# Design review: a nanobody against TsaB

The surface covered by this nanobody lay near the N-terminus of TsaB, the dimerization subunit of the tRNA threonylcarbamoyltransferase complex. It took in the first residue of the chain, a loop and the strand following it, and a nearby helix end leading through a turn into another short helix.

Target sequence: MLLAIDSSAGTSVAVVDADYGVLAERTVTDGMSHAEVIGDLLRDVLAESGASVSALAAVAIGVGPGPFTGLRVGMAAGRAFAIAAGKPLLGVVSHDAIALEHYASGGWGELLVATDARRRELYWSRYSGLDEAGLPLRTSGPSVSAPDEVPASSRRIDATAVSAASLGLLAERLRRTGRATPTEPLYLRSPDVTLSSPKRVSR

Starting nanobody: EVQLVESGGGLVQAGESLRLSCAASGSISSFNMVGWYRQPPGKQREGVAAIFSNGNTYYAESVKGRFAISKANAKNTVYLQMNSLRPEDTAVYYCKVLQGTAQYWGQGTQVTVSS

Backbone model:
């Protein structure tokens, strides 16, 4: 079982199991501060799932991309929880969870995932499917650009939240297949007050 | 250490019922989760049903409405009632308990459903 947290776009928390799937999930998309809600969401999903803290194998956090302030809330809460519980911490690229949800529900072909980067920009990533291990194949991104500079794609998802349930299921696949789960945040834009951000293509 | 013994497997015809039992050497009220898993011929082991310490139950989609998990704490036993059995339910059925992150497995019991 994993506890999963993503605050890269909205706030979502979940408890998932590799065999029984999503045991509980709570998601808030807008209207509240990430910091004000995350404690209640964590309490509520643990209670609903029936999972004890001792039964958690790890804590999974979304590492972005996402706006700096919102992203840090989920990452800090997940790290603090993992330390207090004596559990490993797993990092997951937040856009990959959206891609997993798409392909696992029967989606196919090219996908572009976009999320709000503030300042009239978008974070985006491109995918071609799942690999043989059932992991999203990210072909381009995560990147940040103005809306008119986002690449064309035959299918596009503009997400206002990242499902922590999908993030947790992806973290289980990464863990079982021995893939790297680095916990460093994906800062695609400098935290200084400049009005322009470098465009970036990562592998 | 926890020891688990499954029983109640056998050969049945499609549409019939079986009840599996899992007897535990420790108190089942102390486990976070007790679950039933199955390994179909030539396939990986998969989850079937689980019961958590708070009484929550979870089922694989393929068995919802047909199978029911329950526990008898006084007997240290977990049951799987399997109704409306189908040939695709043919597998070795295993009991598992979760105590913290530690997993304990039984030896399995064969269930064969003929058409």
């Amino acid at each position: 079982m994993l506890l999963a947290i993503d605050s890269s776009a909205g706030t979502s928390v979940a408890v998932v199991d590799a065999d029984y799937g999503v045991l509980a999930e709570r998601t808030v998309t807008d209207g509240m501060s990430h910091a004000e809600v995350i404690g209640d969401l964590l309490r509520d999903v643990l209670a609903e799932s029936g999972a004890s803290v001792s039964a958690l194998a790890a804590v999974a956090i979304g590492v972005g991309p996402g706006p700096f302030t919102g992203l840090r809330v989920g990452m800090a809460a997940g790290r603090a929880f993992a330390i207090a519980a004596g559990k490993p911490l797993l990092g997951v690229v937040s856009h990959d969870a959206i891609a997993l949800e798409h392909y696992a529900s029967g989606g196919w072909g090219e996908l572009l995932v976009a999320t709000d980067a503030r300042r009239r920009e978008l974070y985006w990533s491109r995918y071609s499917g799942l690999d043989e291990a059932g992991l999203p194949l990210r072909t381009s991104g995560p990147s940040v650009s103005a809306p008119d500079e986002v690449p064309a794609s035959s299918r596009r998802i503009d997400a206002t939240a990242v499902s922590a349930a999908s993030l947790g299921l992806l973290a289980e696949r990464l863990r079982r297949t021995g893939r790297a789960t680095p916990t460093e945040p994906l800062y695609l834009r400098s935290p200084d007050v400049t009005l322009s951000s470098p465009k970036r293509v990562s592998r | 250490e926890v020891q688990l013994v499954e029983s109640g497997g056998g050969l049945v015809q499609a549409g019939e019922s079986l009840r599996l039992s899992c007897a535990a050497s420790g108190s089942i009220s102390s486990f976070n989760m007790v679950g039933w898993y199955r390994q179909p011929p030539g396939k990986q082991r998969e989850g079937v049903a689980a019961i958590f310490s708070n009484g929550n139950t979870y089922y694989a989609e393929s068995v919802k409405g047909r199978f029911a998990i329950s526990k008898a704490n006084a007997k240290n036993t977990v049951y799987l009632q399997m109704n409306s059995l189908r040939p695709e339910d043919t597998a070795v059925y295993y009991c598992k308990v979760l105590q913290g992150t530690a997993q304990y497995w039984g030896q399995g019991t064969q269930v064969t459903v003929s058409s």

All structures and effects on binding described here came from computation rather than experiment. Positions are numbered sequentially along each chain, not by an antibody scheme.

In the starting model, binder framework residues gathered around target D19 and Y20. From CDR2, A50 and Y58 rested against target Y20, F52 covered target M1 and L23, and N56 reached the helix end. CDR1 residue N32 met target S52 and A55. Each design was built on the template, meaning the best design so far, and compared with it.

## CDR2 and the neighbouring loops

Design 1 changed N to K at position 56 and was expected to be a stronger binder. The lysine kept the asparagine's hydrogen bond to the backbone of target E48 and brought a positive charge near that acidic residue, a plausible source of the gain. Binder Y58 added hydrogen bonds to the backbone of target L23 and E48, while binder N32 traded a bond to the backbone of target S52 for one to S54. This design became the template.

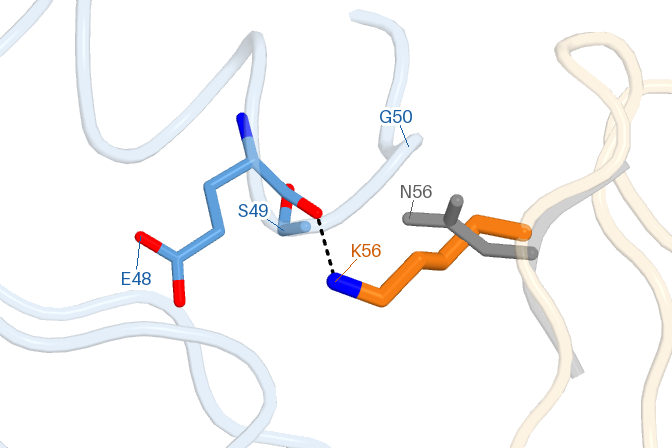
N to K at position 56 beside target E48, S49 and G50, with the old side chain gray, the new one orange and target residues blue. Dashes in these pictures mark polar contacts in a single prediction; only those that persist from model to model count as bonds in the text.

Design 2 combined A to G at position 50 with T to V at position 101, a pair predicted to be strongly deleterious. The alanine had rested on target Y20, and the CDR3 threonine had only grazed target S54, A55, L56 and K87. The variant could not be placed reliably on the target. Losing the methyl group against Y20 may have mattered, but the two effects could not be separated.

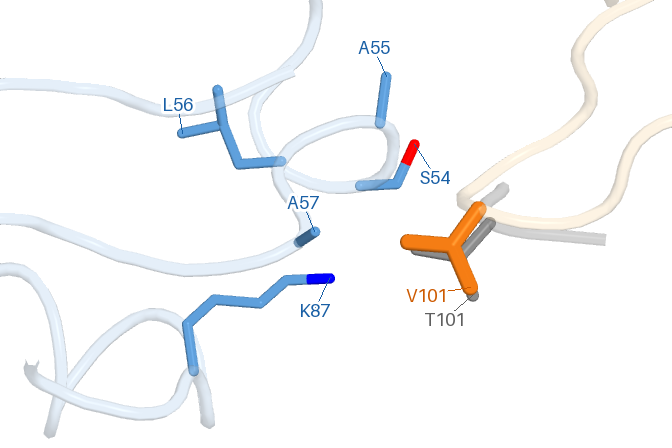
T to V at position 101, near target S54, A55, L56, A57 and K87.

In design 3, F to M at position 52 and S to T at position 53 were together predicted to be beneficial. The phenylalanine had covered target M1, L23, G50 and A51, whereas the methionine touched just M1 and G50. Position 53 brushed target G50 both before and after, and binder Y58 lost its bond to the E48 backbone. A flexible side chain may have fitted better than a rigid ring, though the contacts did not explain the gain. Both substitutions entered the template.

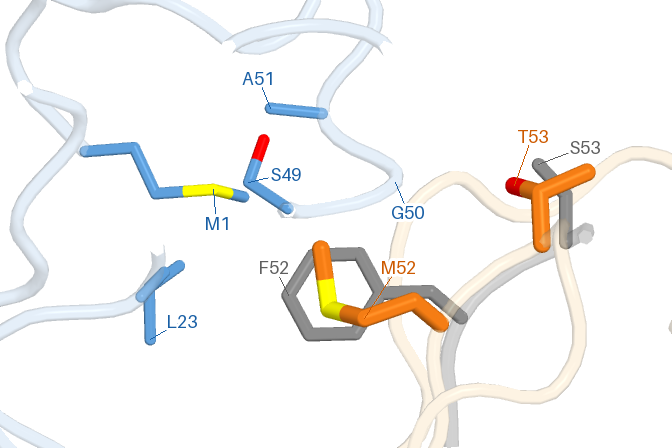
F to M at position 52 and S to T at position 53, with target M1, L23, G50 and A51.

With A to L at position 50, design 4 was expected to be a weaker binder. Leucine still lay against target Y20, but binder Y58 no longer did. The larger side chain probably crowded the space around that ring, so alanine stayed.

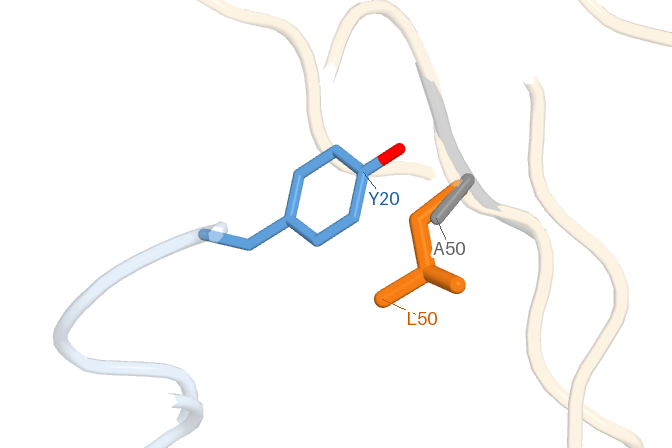
A to L at position 50, next to target Y20.

Substituting G to W at position 100, in design 5, was predicted to be highly deleterious. The CDR3 glycine had sat at the margin of target S54 and A55, and with tryptophan no dependable complex emerged. There may have been no room for the indole, or the loop may have needed glycine's backbone freedom.

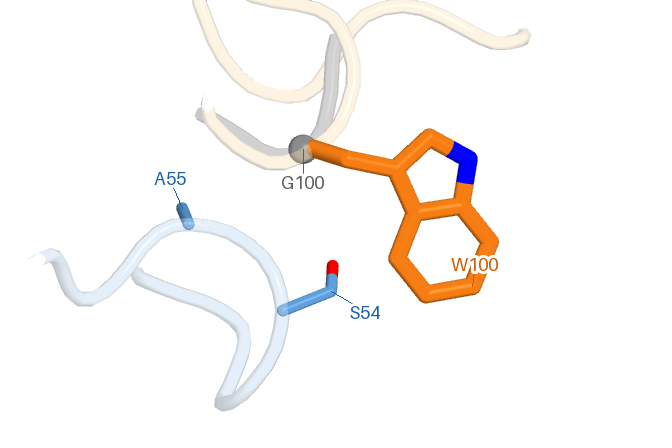
G to W at position 100, near target S54 and A55.

## The strand, the helix end and the CDR3 edge

Design 6 carried M to K at position 33 and Y to S at position 58, and was expected to be a much weaker binder. The CDR1 methionine had packed against target M1 and Y20. The tyrosine had lain across target Y20 and L23, hydrogen bonding to the backbone of L23 and S49. No credible binding arrangement remained. Either a charge in a nonpolar contact or the missing ring could have been responsible.

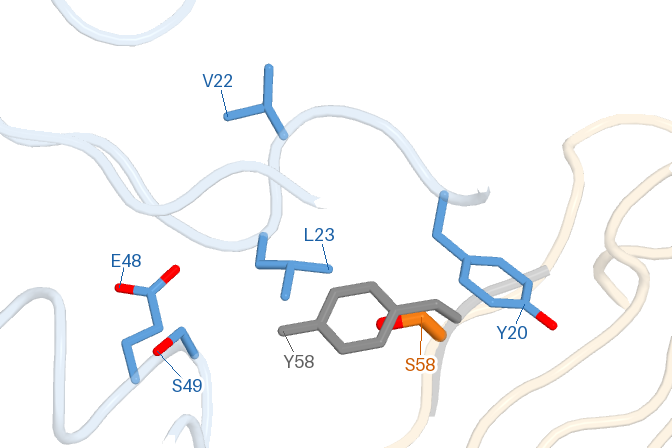
Y to S at position 58, with target Y20, L23 and S49.

For design 7, K to N at position 56 and Y to H at position 58, the predicted effect was strongly deleterious. In the current template, the lysine formed a salt bridge with target E48; asparagine offered hydrogen bonds to the backbone of target A47 and E48 instead. Histidine contacted target L23 and S49 and kept the S49 backbone bond, but gave up Y20 and the L23 backbone bond. A new salt bridge from binder K96 to target D19 did not compensate. Design 1 suggested that removing the lysine contributed.

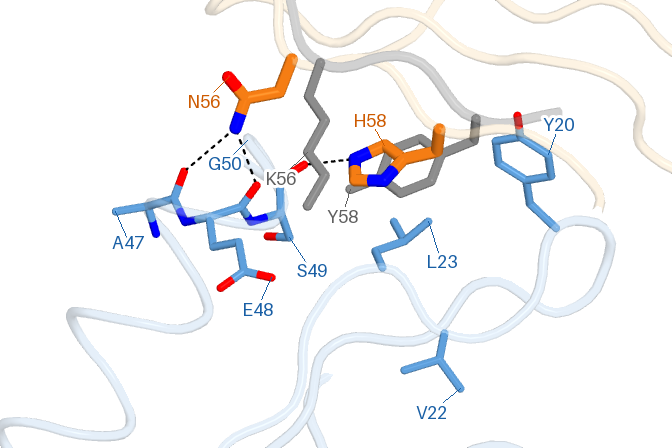
K to N at position 56 and Y to H at position 58, with target Y20, L23, A47, E48 and S49.

Design 8, with N to Y at position 54 and T to S at position 101, was expected to bind far more weakly. The CDR2 asparagine had hydrogen bonded to the backbone of target A47 and rested on G50, while tyrosine found no lasting contact. Serine kept only light touches on target S54 and L56. The lost hydrogen bond was the more evident cost, although it was not isolated.

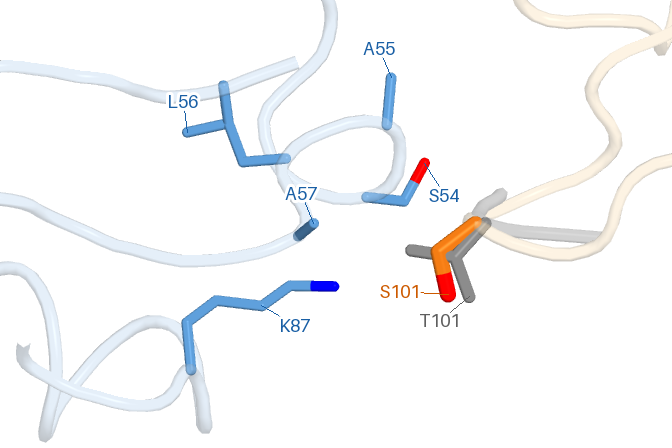
T to S at position 101, beside target S54, A55, L56, A57 and K87.

M to I at position 52 and Y to W at position 58 made design 9 a much weaker predicted binder. The methionine's contacts with target M1 and G50 and the tyrosine's with Y20, L23 and S49 gave way to an uncertain placement. Both replacements were hydrophobic, so shape may have been the obstacle: isoleucine branches close to the backbone, and tryptophan is wider than tyrosine.

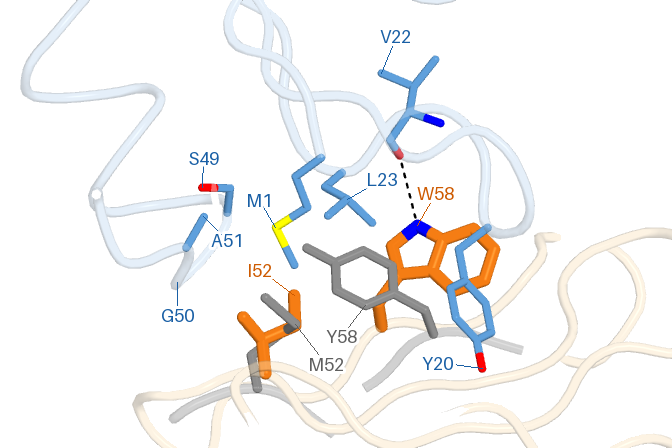
M to I at position 52 and Y to W at position 58, with target M1, Y20, L23, S49 and G50.

Design 10 paired Y to E at position 58 with L to Y at position 98 and was predicted to be severely deleterious. The CDR3 leucine had only skimmed target M1 and A55, and the variant had no trustworthy bound model. Glutamate would have replaced a ring with a negative charge near nonpolar L23 and acidic E48 of the target, though added bulk at position 98 could also have hurt.

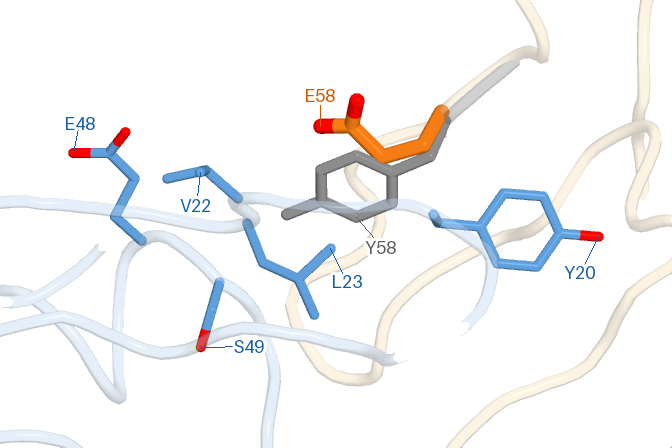
Y to E at position 58, laid onto the template's pose, with target Y20, L23, E48 and S49.

Design 11 changed only N to F at position 54 and was expected to be a far weaker binder. Like tyrosine earlier, phenylalanine made no persistent contact in place of the bond to target A47, and binder M52 also lost contact with target G50. This supported the inference that the helix end suited a small hydrogen-bonding amide better than a ring.

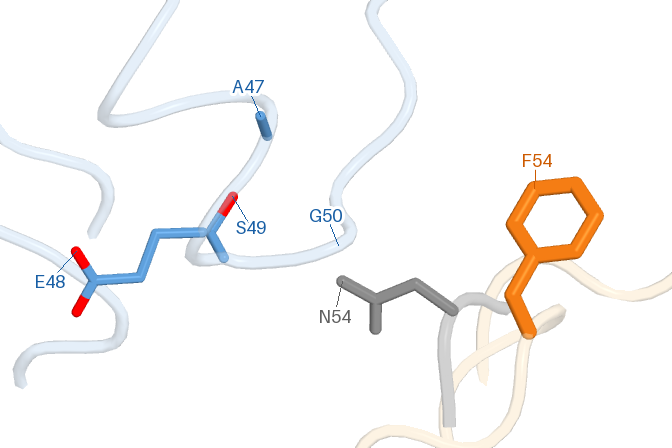
N to F at position 54, near target A47, E48, S49 and G50.

L to V at position 98 and T to V at position 101, in design 12, were predicted to be very deleterious. V98 lost the leucine's glancing contacts with target M1 and A55, while V101 still brushed target S54, L56 and K87. The salt bridge between binder K96 and target D19 appeared again. Such modest contact changes did not account for so large a drop.

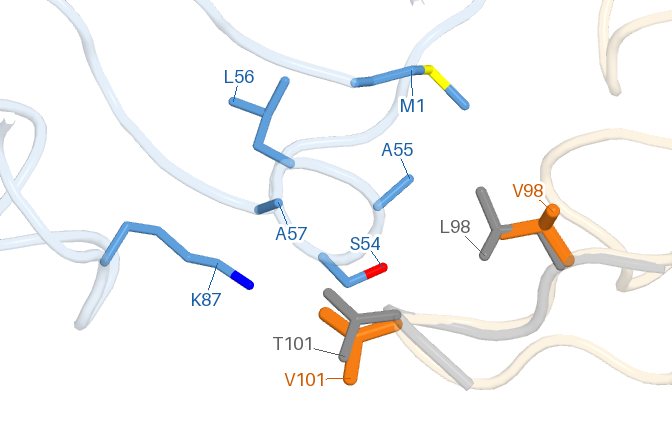
L to V at position 98 and T to V at position 101, with target M1, S54, A55, L56 and K87.

## Around the target's D19 and Y20 loop and the adjoining helix

Design 13 joined M to L at position 33 with Y to H at position 58 and was expected to be a stronger binder. Leucine kept the contact with target Y20 but not M1, and histidine held target L23 and S49 as in design 7, releasing Y20. The framework contacts also shifted. Binder R45 and K96 formed salt bridges with target D19, and binder G47 made a backbone-to-backbone hydrogen bond with it. Meanwhile, binder Y37 left D19 and Y20, and binder V48 lost its bond to Y20.

The closer engagement of D19 may have outweighed those losses. Histidine's effect evidently had to be read alongside its partners, here L33 and K56. Both substitutions were carried forward.

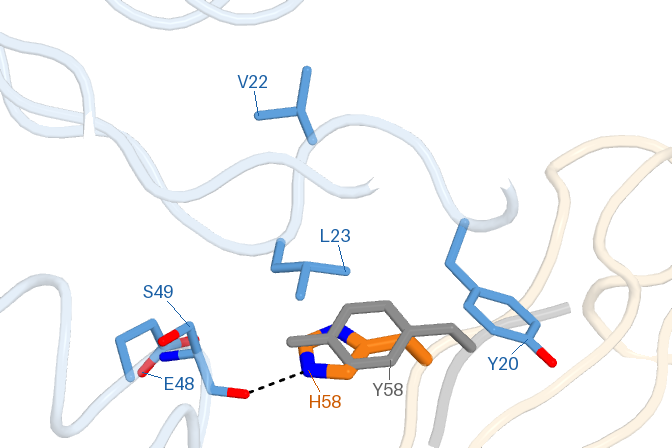
Y to H at position 58, with target Y20, L23 and S49.

Design 14 applied M to F at position 52 and H to Y at position 58, and was predicted to be strongly deleterious. Phenylalanine added target L23 to the methionine's contacts, and tyrosine regained Y20 and the L23 backbone bond. Binder Y37 returned to the target loop and binder A49 bonded to Y20, but binder R45 and G47 let go of D19. Extra aromatic packing seemed a poor exchange for those polar links.

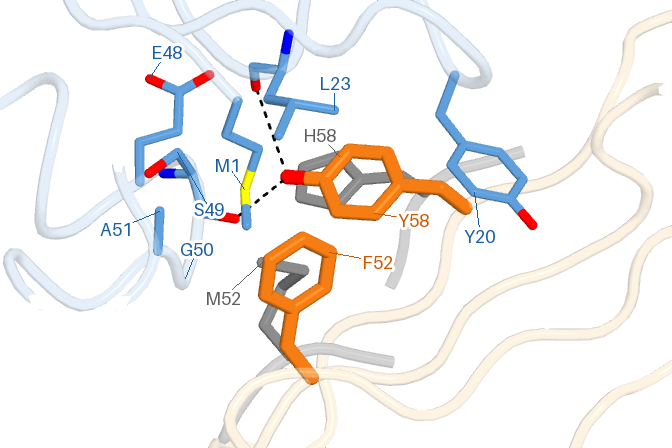
M to F at position 52 and H to Y at position 58, with target M1, Y20, L23, S49 and G50.

After K to D at position 56, design 15 was expected to be a much weaker binder. The lysine had by then lain against target E48, and with aspartate the complex could not be modelled convincingly. Repulsion between the two carboxylates was a likely cause, consistent with lysine outperforming asparagine.

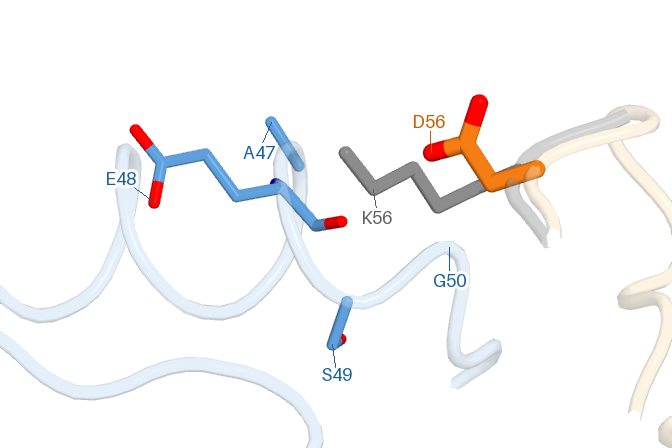
K to D at position 56, beside target A47, E48 and S49.

Design 16 brought L to Q at position 33 and N to T at position 54, predicted together to be highly deleterious. The leucine had packed against target Y20 and the asparagine had bonded to the backbone of target A47; the variant had no reliable placement. Glutamine may have been too polar, or threonine too short.

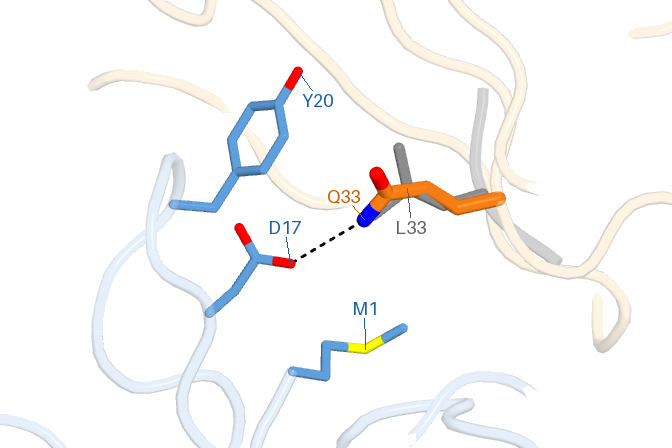
L to Q at position 33, with target M1, D17 and Y20.

## What the surface favored

Design 13 was the best overall, with a confidently modelled interface and far stronger predicted binding than the start. It carried five substitutions: L33, M52, T53, K56 and H58.

Final nanobody: EVQLVESGGGLVQAGESLRLSCAASGSISSFNLVGWYRQPPGKQREGVAAIMTNGKTHYAESVKGRFAISKANAKNTVYLQMNSLRPEDTAVYYCKVLQGTAQYWGQGTQVTVSS

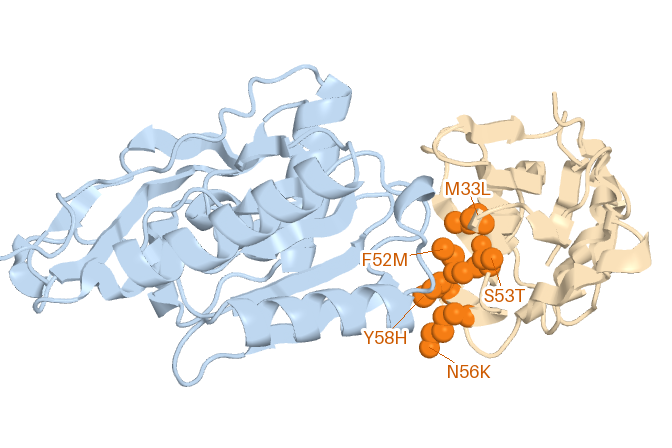
The final complex, with the target pale blue, the binder pale orange and side chains that differ from the start as orange spheres.

The predictions favored nonpolar binder residues around target Y20, namely leucine at position 33 and a small alanine at 50. They also favored binder R45, G47 and K96 converging on target D19, although the K96 bridge alone was not enough. Along the helix end, the preferred binder residues were asparagine at 54 for the A47 backbone and lysine at 56 beside E48. Methionine at 52 against target M1 and histidine at 58 against L23 and S49 completed the core, though each arrived with a second substitution. At the edge, binder N32 bonded to target S52 and S54, and binder L98 rested on target A55.

Single substitutions argued against leucine at binder position 50, an aromatic ring at 54, an acid at 56 and tryptophan at 100. Paired ones suggested, less firmly, avoiding polar residues at 33, serine, glutamate or tryptophan at 58, and changes at 98 and 101, however light their contacts appeared.